# Substitutions in a minibinder against a Hyphomonadaceae protein

The starting design is a 70-residue helical minibinder aimed at a carboxymuconolactone decarboxylase-like domain-containing protein from Hyphomonadaceae. All structures and binding effects here come from computer prediction, not laboratory tests.

Target sequence: MNDQFLDDVFLPDLGIAAGLAVWGFRACARGGAGCCTVVSGFSRAFGERNGPRVLGDVLNFARFIGHSGRRKVALAMPGCARLSSDELSIIACLAAGQAGDRALMDAHLTWLMASSPPADLSDTVLAITSAFQLAGLEIEMPELVVSASRPARSSIVAVESGHA

Starting design: MREELLKRLKEQGLDDIFEDAEEITPDNFFTQARFFLTDEQYKKAYKAYKEYRKTGDPEKFFEKMIKILQ

The predicted pose of the binder on its target:
């Protein structure tokens, strides 16, 4: 079953901030945080000093999920215009943190971890949302109701198996 | 068309986005290149991308992108 792609939901339609966050997370989860293009994109968004720092926080976020989580998180390839329900939860987590809704932020982190998130993970997410806020990058809370039918194996299988 | 697109990307310093891509498609192009566009370029590019999603015509998308990146 490919539940990995949400029906009728496209990442570009969720806005620049959500797109940048997911793009960075996908790259970091693949072990590609040193990719020149992703570093350049974050440097453009946050400035030469802050861009690498924010990307480092995104790397730590991805590492917490991948290393300390109790389940695998489904991620698409960085250039994929579609997204998984887990990627929607990542966006919702960041949107909630940016809006000051700690309970909702931590609920999404609990879902992504399949366990209680460590305090350092919550702090990392808040650092990311603070940087996005200061840069004027607003992450809108996405609609969380999703279609149940969605199997695709090529790029998503690599993300589910190899990235989380 | 592909050659002209790659030339424009190189002029913008964006050719590295697709170094490892087996195929440049409107999806992987727009999903990644949008972060490097000015606000004016982005508005035009997003409109072209939405048209691509309706028509399935990648050549028309890239024709518009070449003009946008000038």
């Amino acid at each position: 079953m490919n539940d990995q792609f949400l029906d009728d939901v496209f990442l570009p339609d969720l806005g620049i901030a959500a797109g940048l966050a997911v793009w960075g997370f996908r790259a970091c989860a693949r072990g590609g945080a040193g990719c020149c293009t992703v570093v350049s994109g974050f440097s453009r968004a946050f400035g030469e000093r802050n861009g690498p720092r924010v990307l480092g926080d995104v790397l730590n976020f991805a590492r917490f999920i991948g290393h300390s989580g109790r389940r695998k998180v489904a991620l698409a390839m960085p250039g994929c215009a579609r997204l998984s329900s887990d990627e929607l939860s990542i966006i919702a987590c960041l949107a909630a943190g940016q809006a000051g809704d700690r309970a909702l932020m931590d609920a999404h982190l609990t879902w992504l971890m399949a366990s209680s998130p460590p305090a350092d993970l919550s702090d990392t997410v808040l650092a990311i949302t603070s940087a996005f806020q200061l840069a004027g990058l607003e992450i809108e809370m996405p609609e969380l109701v999703v279609s149940a039918s969605r199997p695709a194996r090529s790029s998503i299988v690599a993300v589910e198996s190899g990235h989380a | 068309m592909r050659e002209e697109l790659l030339k424009r990307l190189k002029e913008q310093g964006l050719d590295d986005i697709f170094e490892d891509a087996e195929e440049i498609t409107p999806d992987n192009f727009f999903t990644q290149a949008r972060f490097f566009l000015t606000d004016e370029q982005y508005k035009k590019a997003y409109k072209a991308y939405k048209e691509y999603r309706k028509t399935g015509d990648p050549e028309k998308f890239f024709e518009k992108m070449i003009k946008i990146l000038q």

The binder's third helix lies across the target. Its Phe35 rests against the target's Ile16, Gly19, Leu20 and Trp23, and its Phe36 against Trp23, Thr37, Ser40 and Gly41. The beginning of that helix meets the target's loop from Pro78 to Ala81. The binder's fourth helix covers the target's Phe10, Pro12, Asp13 and Ile16, while Ile17, in its second helix, reaches the target's Thr37. Every substitution below is made in the binder.

Mutant 1. The substitutions are isoleucine 17 to valine, phenylalanine 36 to isoleucine and tyrosine 49 to leucine. On the target, Ile17 touches Thr37, Phe36 the patch between Trp23 and Gly41, and Tyr49 Pro12. Carrying all three, the binder is predicted to bind far worse than the starting design. The pose shifts: Val17 keeps its contact, but Ile36 only grazes the target's Arg44 and Leu49 has no steady partner. The smaller side chains may leave gaps, though none can be blamed individually.

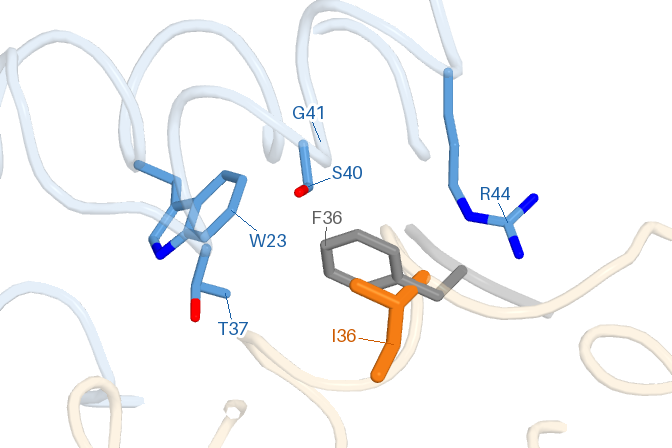
Phenylalanine 36 to isoleucine near the target's Trp23, Thr37, Ser40, Gly41 and Arg44, with the old side chain gray, the new one orange and target residues blue. Here and below, any dashes link polar atoms that lie close in one sampled model; the text follows the consensus of the predictions, so the two can differ.

Mutant 2. Aspartate 27 to glutamate, phenylalanine 35 to tyrosine and arginine 53 to glutamine come together. Asp27 touches the target's Ala81, Phe35 its Ile16-to-Trp23 surface, and Arg53 its Phe10 and, through a salt bridge, Asp13. The predicted result is a large setback. No reliable placement emerges, so explanations are guesses: a hydroxyl may fit poorly on a nonpolar surface, and glutamine lacks arginine's charge.

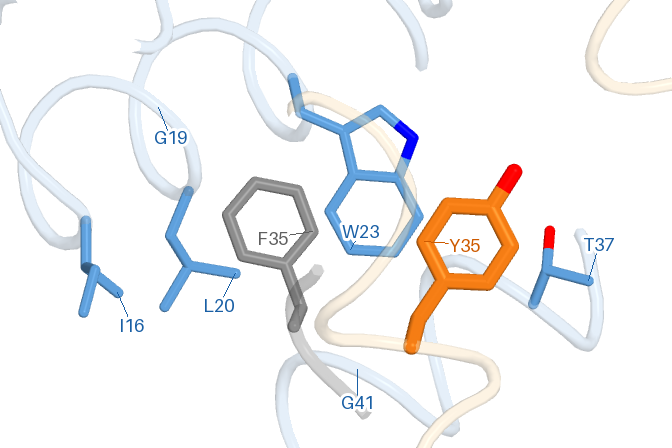
Phenylalanine 35 to tyrosine near the target's Ile16, Gly19, Leu20 and Trp23.

Mutant 3. This mutant combines isoleucine 17 to valine, phenylalanine 30 to glutamine and phenylalanine 35 to tryptophan. The old residues touch the target's Thr37, Pro12 and Ile16-to-Trp23 surface, respectively. The set seems strongly unfavorable to predicted binding. Gln30 keeps its contact and Val17 nearly loses its own. Trp35 retains the target's Leu20 and Trp23 but leaves Ile16 and Gly19, and neighboring binder residues lose contacts too. The larger ring may seat poorly, although it is not tested alone.

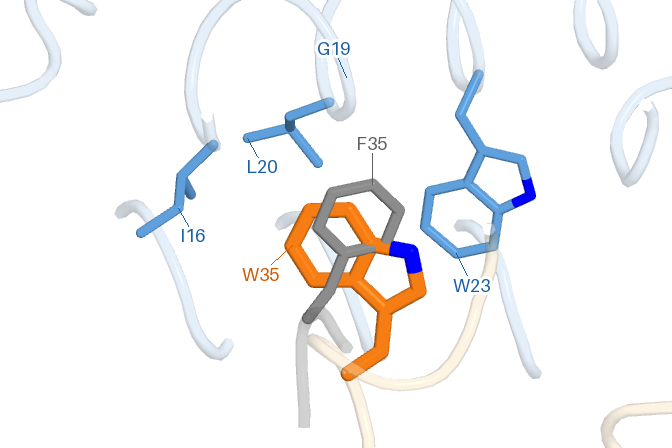
Phenylalanine 35 to tryptophan beside the target's Ile16, Gly19, Leu20 and Trp23.

Mutant 4. Tyrosine 46 to tryptophan replaces a ring that lies against the target's Pro12 and hydrogen bonds to its Asp13. Per the model, this probably leaves recognition of the target intact. Trp46 touches both residues without the hydrogen bond, so packing, or small gains elsewhere, may compensate. The starting design stays in place.

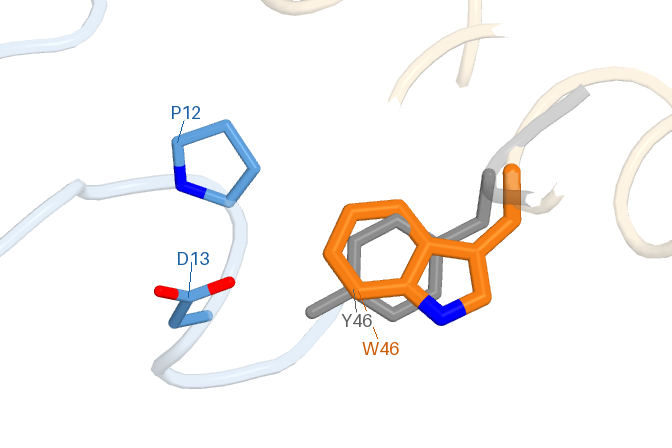
Tyrosine 46 to tryptophan beside the target's Pro12 and Asp13.

Mutant 5. Arginine 34 to glutamate reverses the charge of a residue resting on the target's Pro12 and Ile16. The model expects binding to hold. Glu34 only brushes Ile16, suggesting that neither the positive charge nor the old packing is essential. The substitution is not kept.

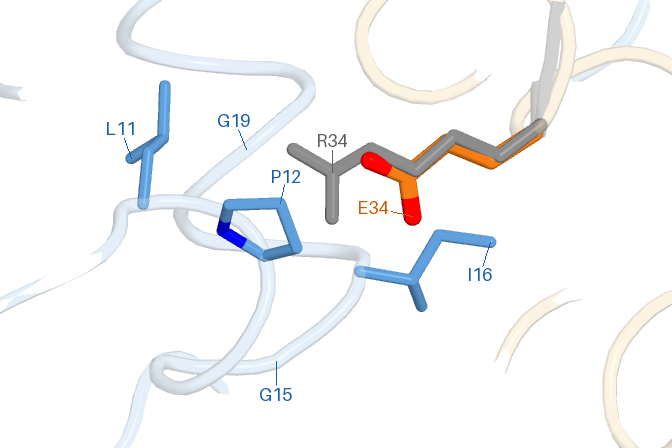
Arginine 34 to glutamate near the target's Pro12, Gly15 and Ile16.

Mutant 6. Threonine 31 to phenylalanine enlarges a residue that touches the target's Gly79. In terms of predicted binding, it makes the binder far inferior to the best design so far. Phe31 reaches widely, to the target's Leu11, Pro12, Gly19, Trp23 and Gly79 through Ala81, but the binder's Gln32 loses its hydrogen bond to Trp23, and its Asp27 and Asn28 change partners. The ring probably disturbs its neighbors' fit: more contact need not mean better contact.

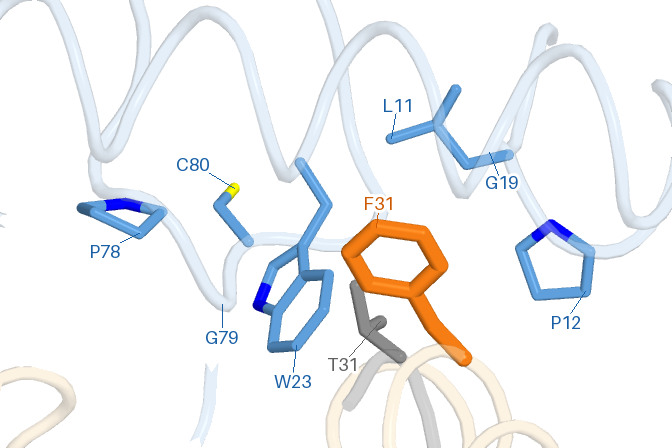
Threonine 31 to phenylalanine among the target's Leu11, Pro12, Trp23 and Gly79.

Mutant 7. The substitutions are aspartate 27 to threonine, asparagine 28 to glutamine and tyrosine 46 to isoleucine. On the target, the old residues meet Ala81, Gly79, and Pro12 with Asp13, respectively. Carrying these, the binder is expected to bind far worse than the best design so far. Its position becomes uncertain, so contacts cannot identify the cause.

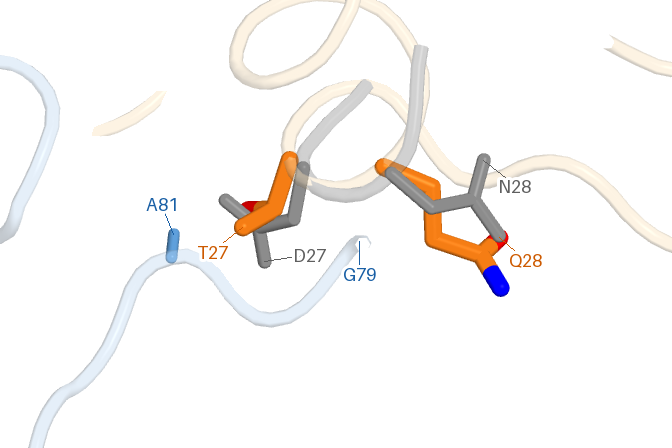
Aspartate 27 to threonine and asparagine 28 to glutamine near the target's Gly79 and Ala81, with the mutant laid onto the earlier pose.

Mutant 8. Isoleucine 17 to leucine reshapes the side chain touching the target's Thr37. The prediction is an improvement, and this mutant becomes the best design so far. Leu17 still meets Thr37, while the binder's Tyr46 loses the target's Pro12, so the contacts do not explain the gain. Leucine branches farther from the backbone and generally suits helices better, which may help.

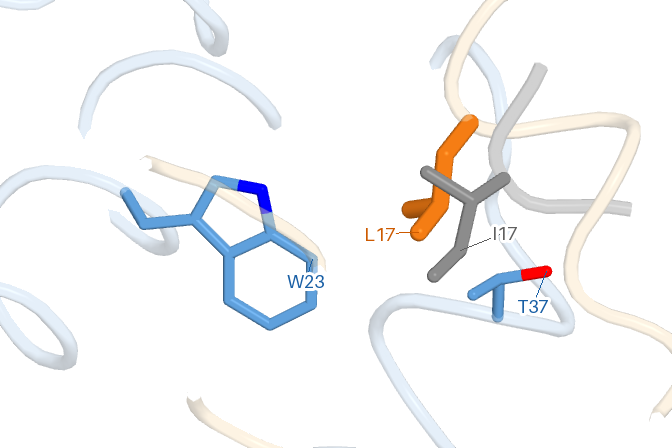
Isoleucine 17 to leucine near the target's Trp23 and Thr37.

Mutant 9. Glutamate 22 to leucine alters a loop residue with no steady target contact. Placed in the best design so far, it seems inconsequential for predicted binding. Leu22 also finds no partner, the likely reason, and it is not kept.

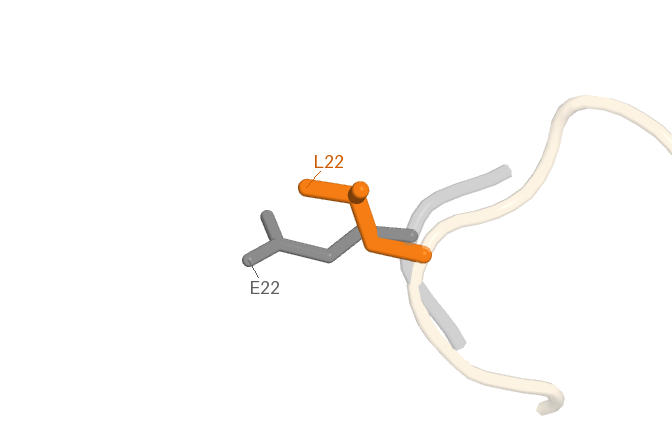
Glutamate 22 to leucine, with no target residue close enough to draw.

Mutant 10. This mutant has aspartate 20 to alanine, phenylalanine 30 to isoleucine and glutamine 32 to arginine. Asp20 has no steady partner, Phe30 touches the target's Pro12, and Gln32 meets its Trp23, Pro78 and Gly79. Per the model, the combination probably impairs recognition severely. The pose shifts; Ala20 stays unengaged, Ile30 keeps its contact, and Arg32 retains only Trp23. The binder's Leu17 also leaves the target's Thr37. A long, charged residue at 32 may suit this largely nonpolar spot poorly.

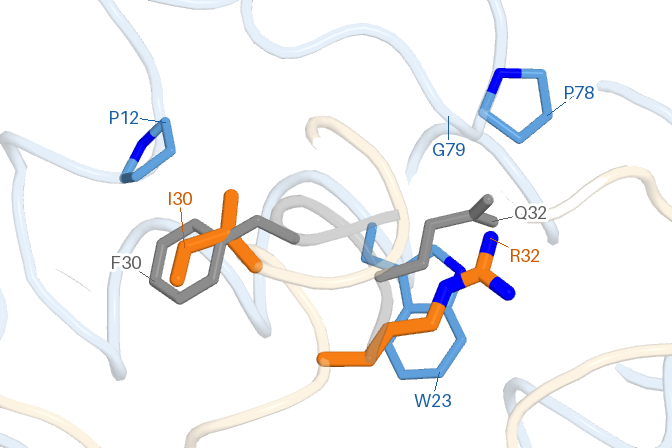
Glutamine 32 to arginine and phenylalanine 30 to isoleucine near the target's Pro12, Trp23, Pro78 and Gly79.

Mutant 11. Phenylalanine 36 to lysine replaces the ring lying on the target's Trp23, Thr37, Ser40, Gly41 and Arg44. The model expects binding to fall sharply. Lys36 makes only a hydrogen bond to Ser40. This lone substitution suggests that the patch needs broad nonpolar cover, and a positive charge near the target's Arg44 may add to the cost.

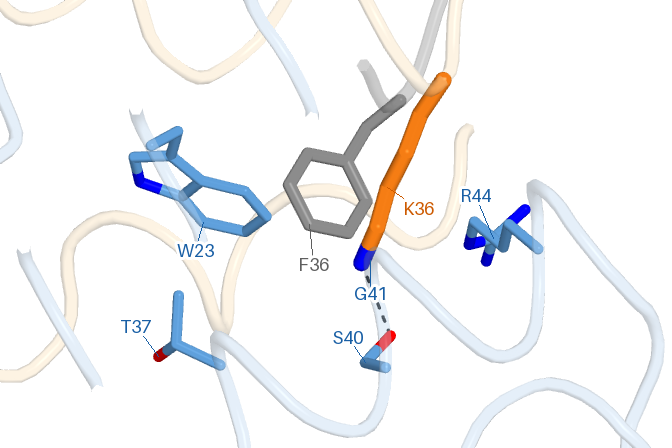
Phenylalanine 36 to lysine near the target's Trp23, Thr37, Ser40, Gly41 and Arg44.

Mutant 12. Methionine 1 to glycine, aspartate 20 to glutamate and glutamine 32 to leucine come together. Met1 and Asp20 have no steady partners; Gln32 hydrogen bonds to the target's Trp23 and touches its Pro78 and Gly79. In terms of predicted binding, the mutant is superior to the best design so far, and all three substitutions carry forward. Gly1 remains unengaged, Glu20 forms a salt bridge with the target's Arg30, and Leu32 sits against its Trp23 and Gly79. The binder's Leu17 now reaches Trp23 too. Glutamate's extra length and nonpolar cover for the tryptophan are both plausible causes, but neither is isolated.

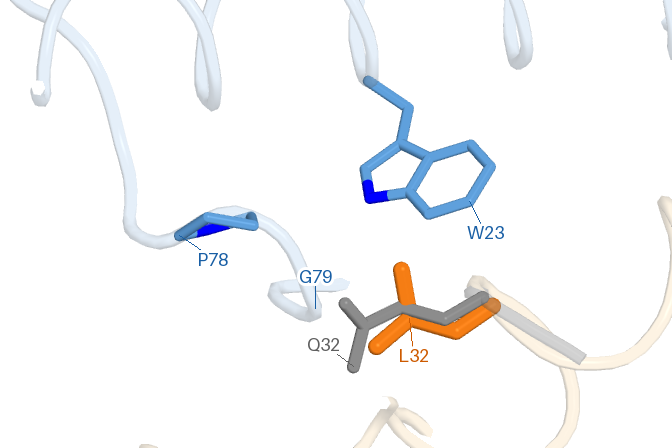
Glutamine 32 to leucine beside the target's Trp23, Pro78 and Gly79.

Mutant 13. The substitutions are phenylalanine 30 to isoleucine, leucine 32 to phenylalanine and threonine 38 to serine. On the target, Phe30 touches Pro12, Leu32 touches Trp23 and Gly79, and Thr38 skims Arg44. Carrying these, the binder is predicted to bind far worse than the best design so far. Ile30 keeps its contact, Phe32 adds the target's Pro78, and Ser38 has no steady partner. The binder's Phe35 loses the target's Ile16, and its Phe36 loses Trp23, perhaps because extra bulk at 32 displaces them.

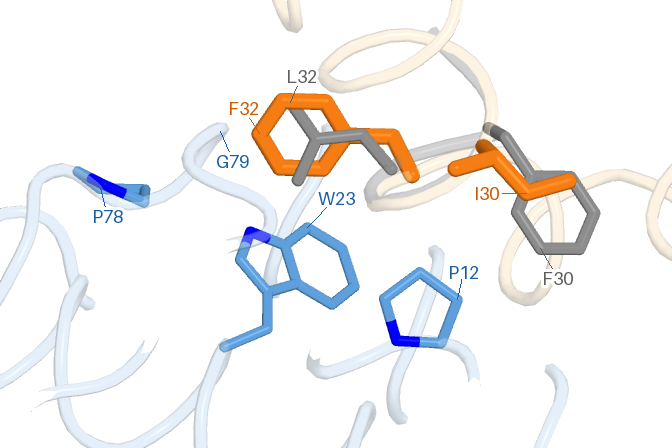
Leucine 32 to phenylalanine and phenylalanine 30 to isoleucine near the target's Pro12, Trp23, Pro78 and Gly79.

Mutant 14. This mutant combines leucine 17 to isoleucine, phenylalanine 36 to isoleucine and arginine 53 to glutamine. On the target, Leu17 touches Trp23 and Thr37, Phe36 touches Trp23, Ser40 and Gly41, and Arg53 meets Phe10 and Asp13. The forecast is a large setback. Ile17 and Ile36 both lose Trp23, a likely part of the cost. Gln53 only hydrogen bonds to Asp13, and a new salt bridge to that residue from the binder's Lys50 apparently cannot compensate.

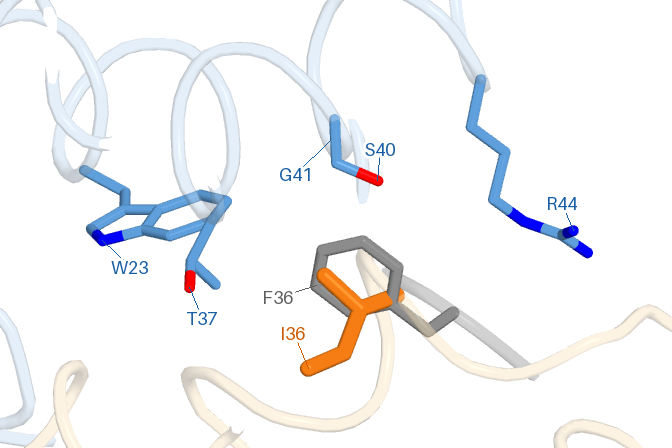
Phenylalanine 36 to isoleucine near the target's Trp23, Ser40 and Gly41.

Mutant 15. Arginine 34 to tyrosine puts a ring where arginine rests on the target's Pro12 and Ile16. It seems strongly unfavorable to predicted binding, and no dependable pose is found. Since glutamate was tolerated in the starting design, rigid bulk is a likelier problem than the lost positive charge.

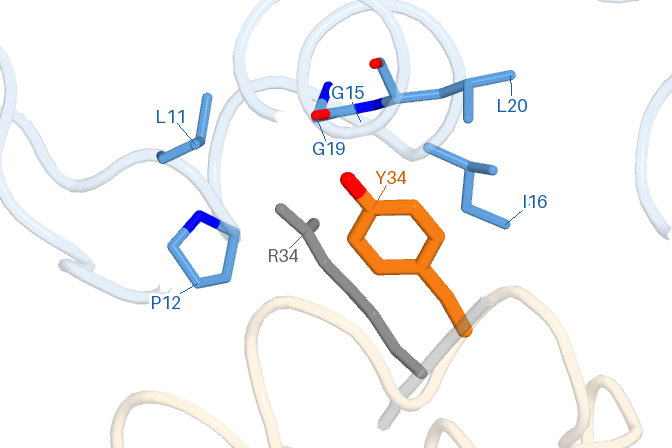
Arginine 34 to tyrosine near the target's Pro12, Gly15 and Ile16.

Mutant 16. The substitutions are aspartate 27 to leucine, phenylalanine 35 to valine and tyrosine 49 to isoleucine. The old residues touch the target's Ala81, Ile16-to-Trp23 surface and Pro12, respectively. Per the model, the set probably impairs recognition greatly. The binder cannot be placed with confidence. Valine may be too small to cover what Phe35 did, though the other changes could contribute.

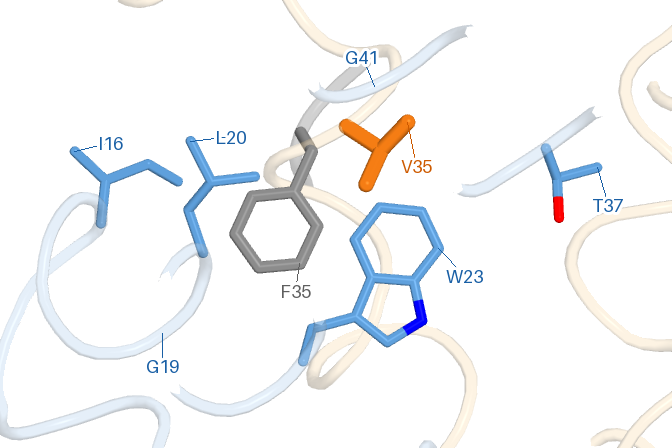
Phenylalanine 35 to valine near the target's Ile16, Gly19, Leu20 and Trp23, with the mutant laid onto the earlier pose.

Mutant 17. Phenylalanine 30 to methionine, leucine 32 to arginine and tyrosine 46 to phenylalanine come together. On the target, Phe30 touches Pro12, Leu32 touches Trp23 and Gly79, and Tyr46 hydrogen bonds to Asp13. The model expects binding to fall steeply, and offers no trustworthy pose. Arginine at 32 is again a suspect, but again it is accompanied by a change at 30.

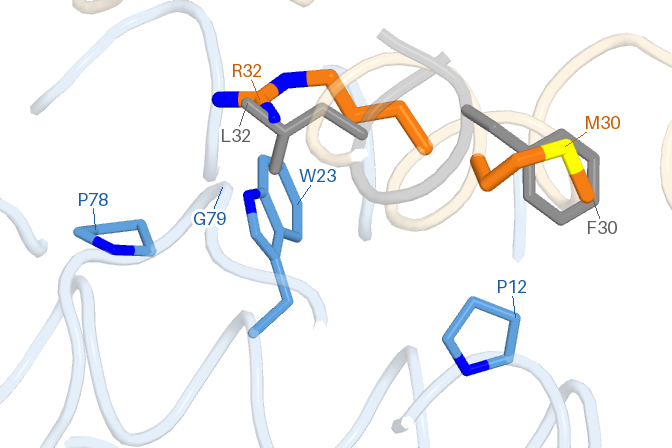
Leucine 32 to arginine and phenylalanine 30 to methionine near the target's Pro12, Trp23, Pro78 and Gly79.

Mutant 18. Leucine 17 to histidine brings a polar ring to the contact with the target's Trp23 and Thr37. In terms of predicted binding, it leaves the binder far inferior to the best design so far. His17 hydrogen bonds to Trp23 but moves from Thr37 to the target's Pro78 and Gly79, while the binder's Asp27, Asn28 and Thr31 lose their contacts with that loop. Histidine appears to favor a different, poorer arrangement.

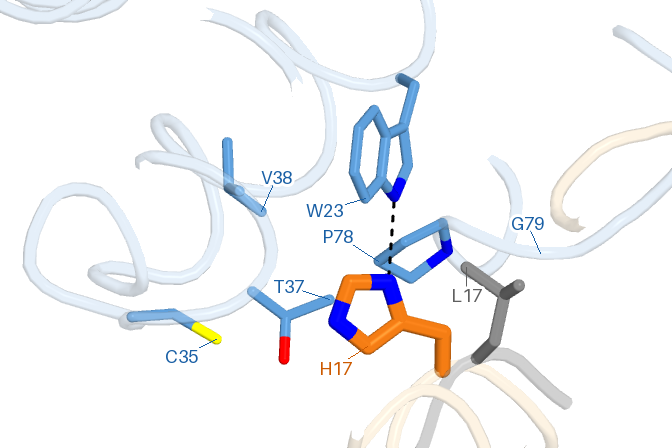
Leucine 17 to histidine near the target's Trp23, Thr37, Pro78 and Gly79, with the old binder laid onto the new pose.

Mutant 19. The substitutions are leucine 32 to glutamate, arginine 34 to glutamate and tyrosine 49 to asparagine. On the target, Leu32 touches Trp23 and Gly79, Arg34 touches Pro12 and Ile16, and Tyr49 touches Pro12. Carrying these, the binder is expected to bind far worse than the best design so far, with no settled pose. Glu34 alone was tolerated earlier, so suspicion falls on the charge at 32, the missing ring at 49, or their combination.

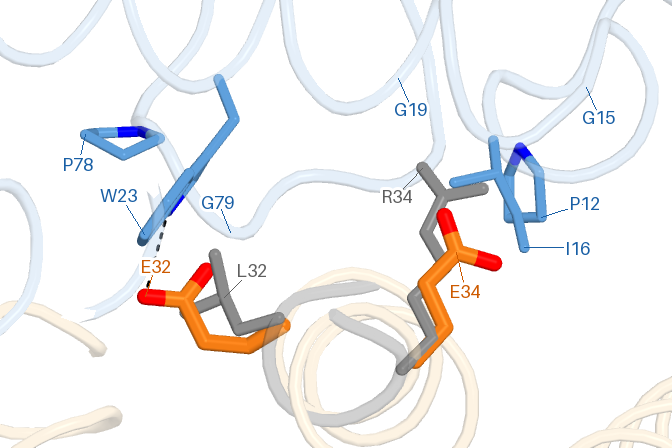
Leucine 32 to glutamate and arginine 34 to glutamate near the target's Pro12, Ile16, Trp23 and Gly79.

The best design overall is mutant 12, which carries methionine 1 to glycine, isoleucine 17 to leucine, aspartate 20 to glutamate and glutamine 32 to leucine. It is predicted to bind better than the starting design, with a confidently modelled interface.

Final design: GREELLKRLKEQGLDDLFEEAEEITPDNFFTLARFFLTDEQYKKAYKAYKEYRKTGDPEKFFEKMIKILQ

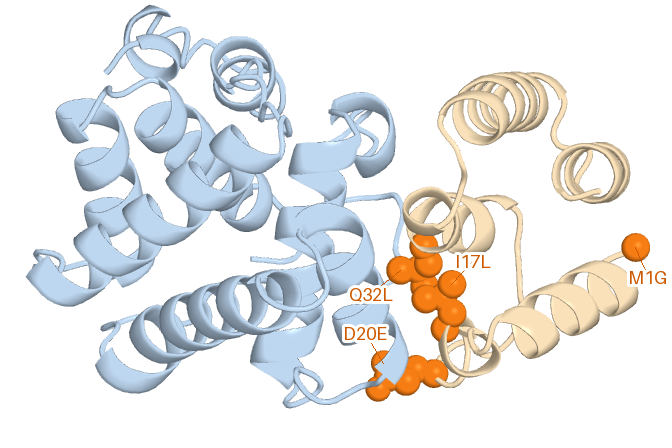
The final complex, with the target pale blue, the binder pale orange and side chains that differ from the start as orange spheres.

The predictions favor well-fitted nonpolar cover around the target's Trp23, supplied by the binder's Leu17, Leu32, Phe35 and Phe36. The evidence is most direct for leucine at 17 and phenylalanine at 36, which were tested by single substitutions. Every mutant altering Phe35 fares much worse, but always alongside other changes.

Around this core, the predictions favor keeping the binder's Phe30 and Tyr49 on the target's Pro12, Glu20 opposite its Arg30, and Arg53 opposite its Asp13, although none is tested alone. Binder position 46 accepts tyrosine or tryptophan, 34 accepts the flexible arginine or glutamate, and 31 seems to need a small side chain. The things to avoid in the binder are bulky rings at 31 and 34, histidine at 17, lysine at 36 and, less certainly, smaller side chains at 35 or 36 and charge or extra bulk at 32.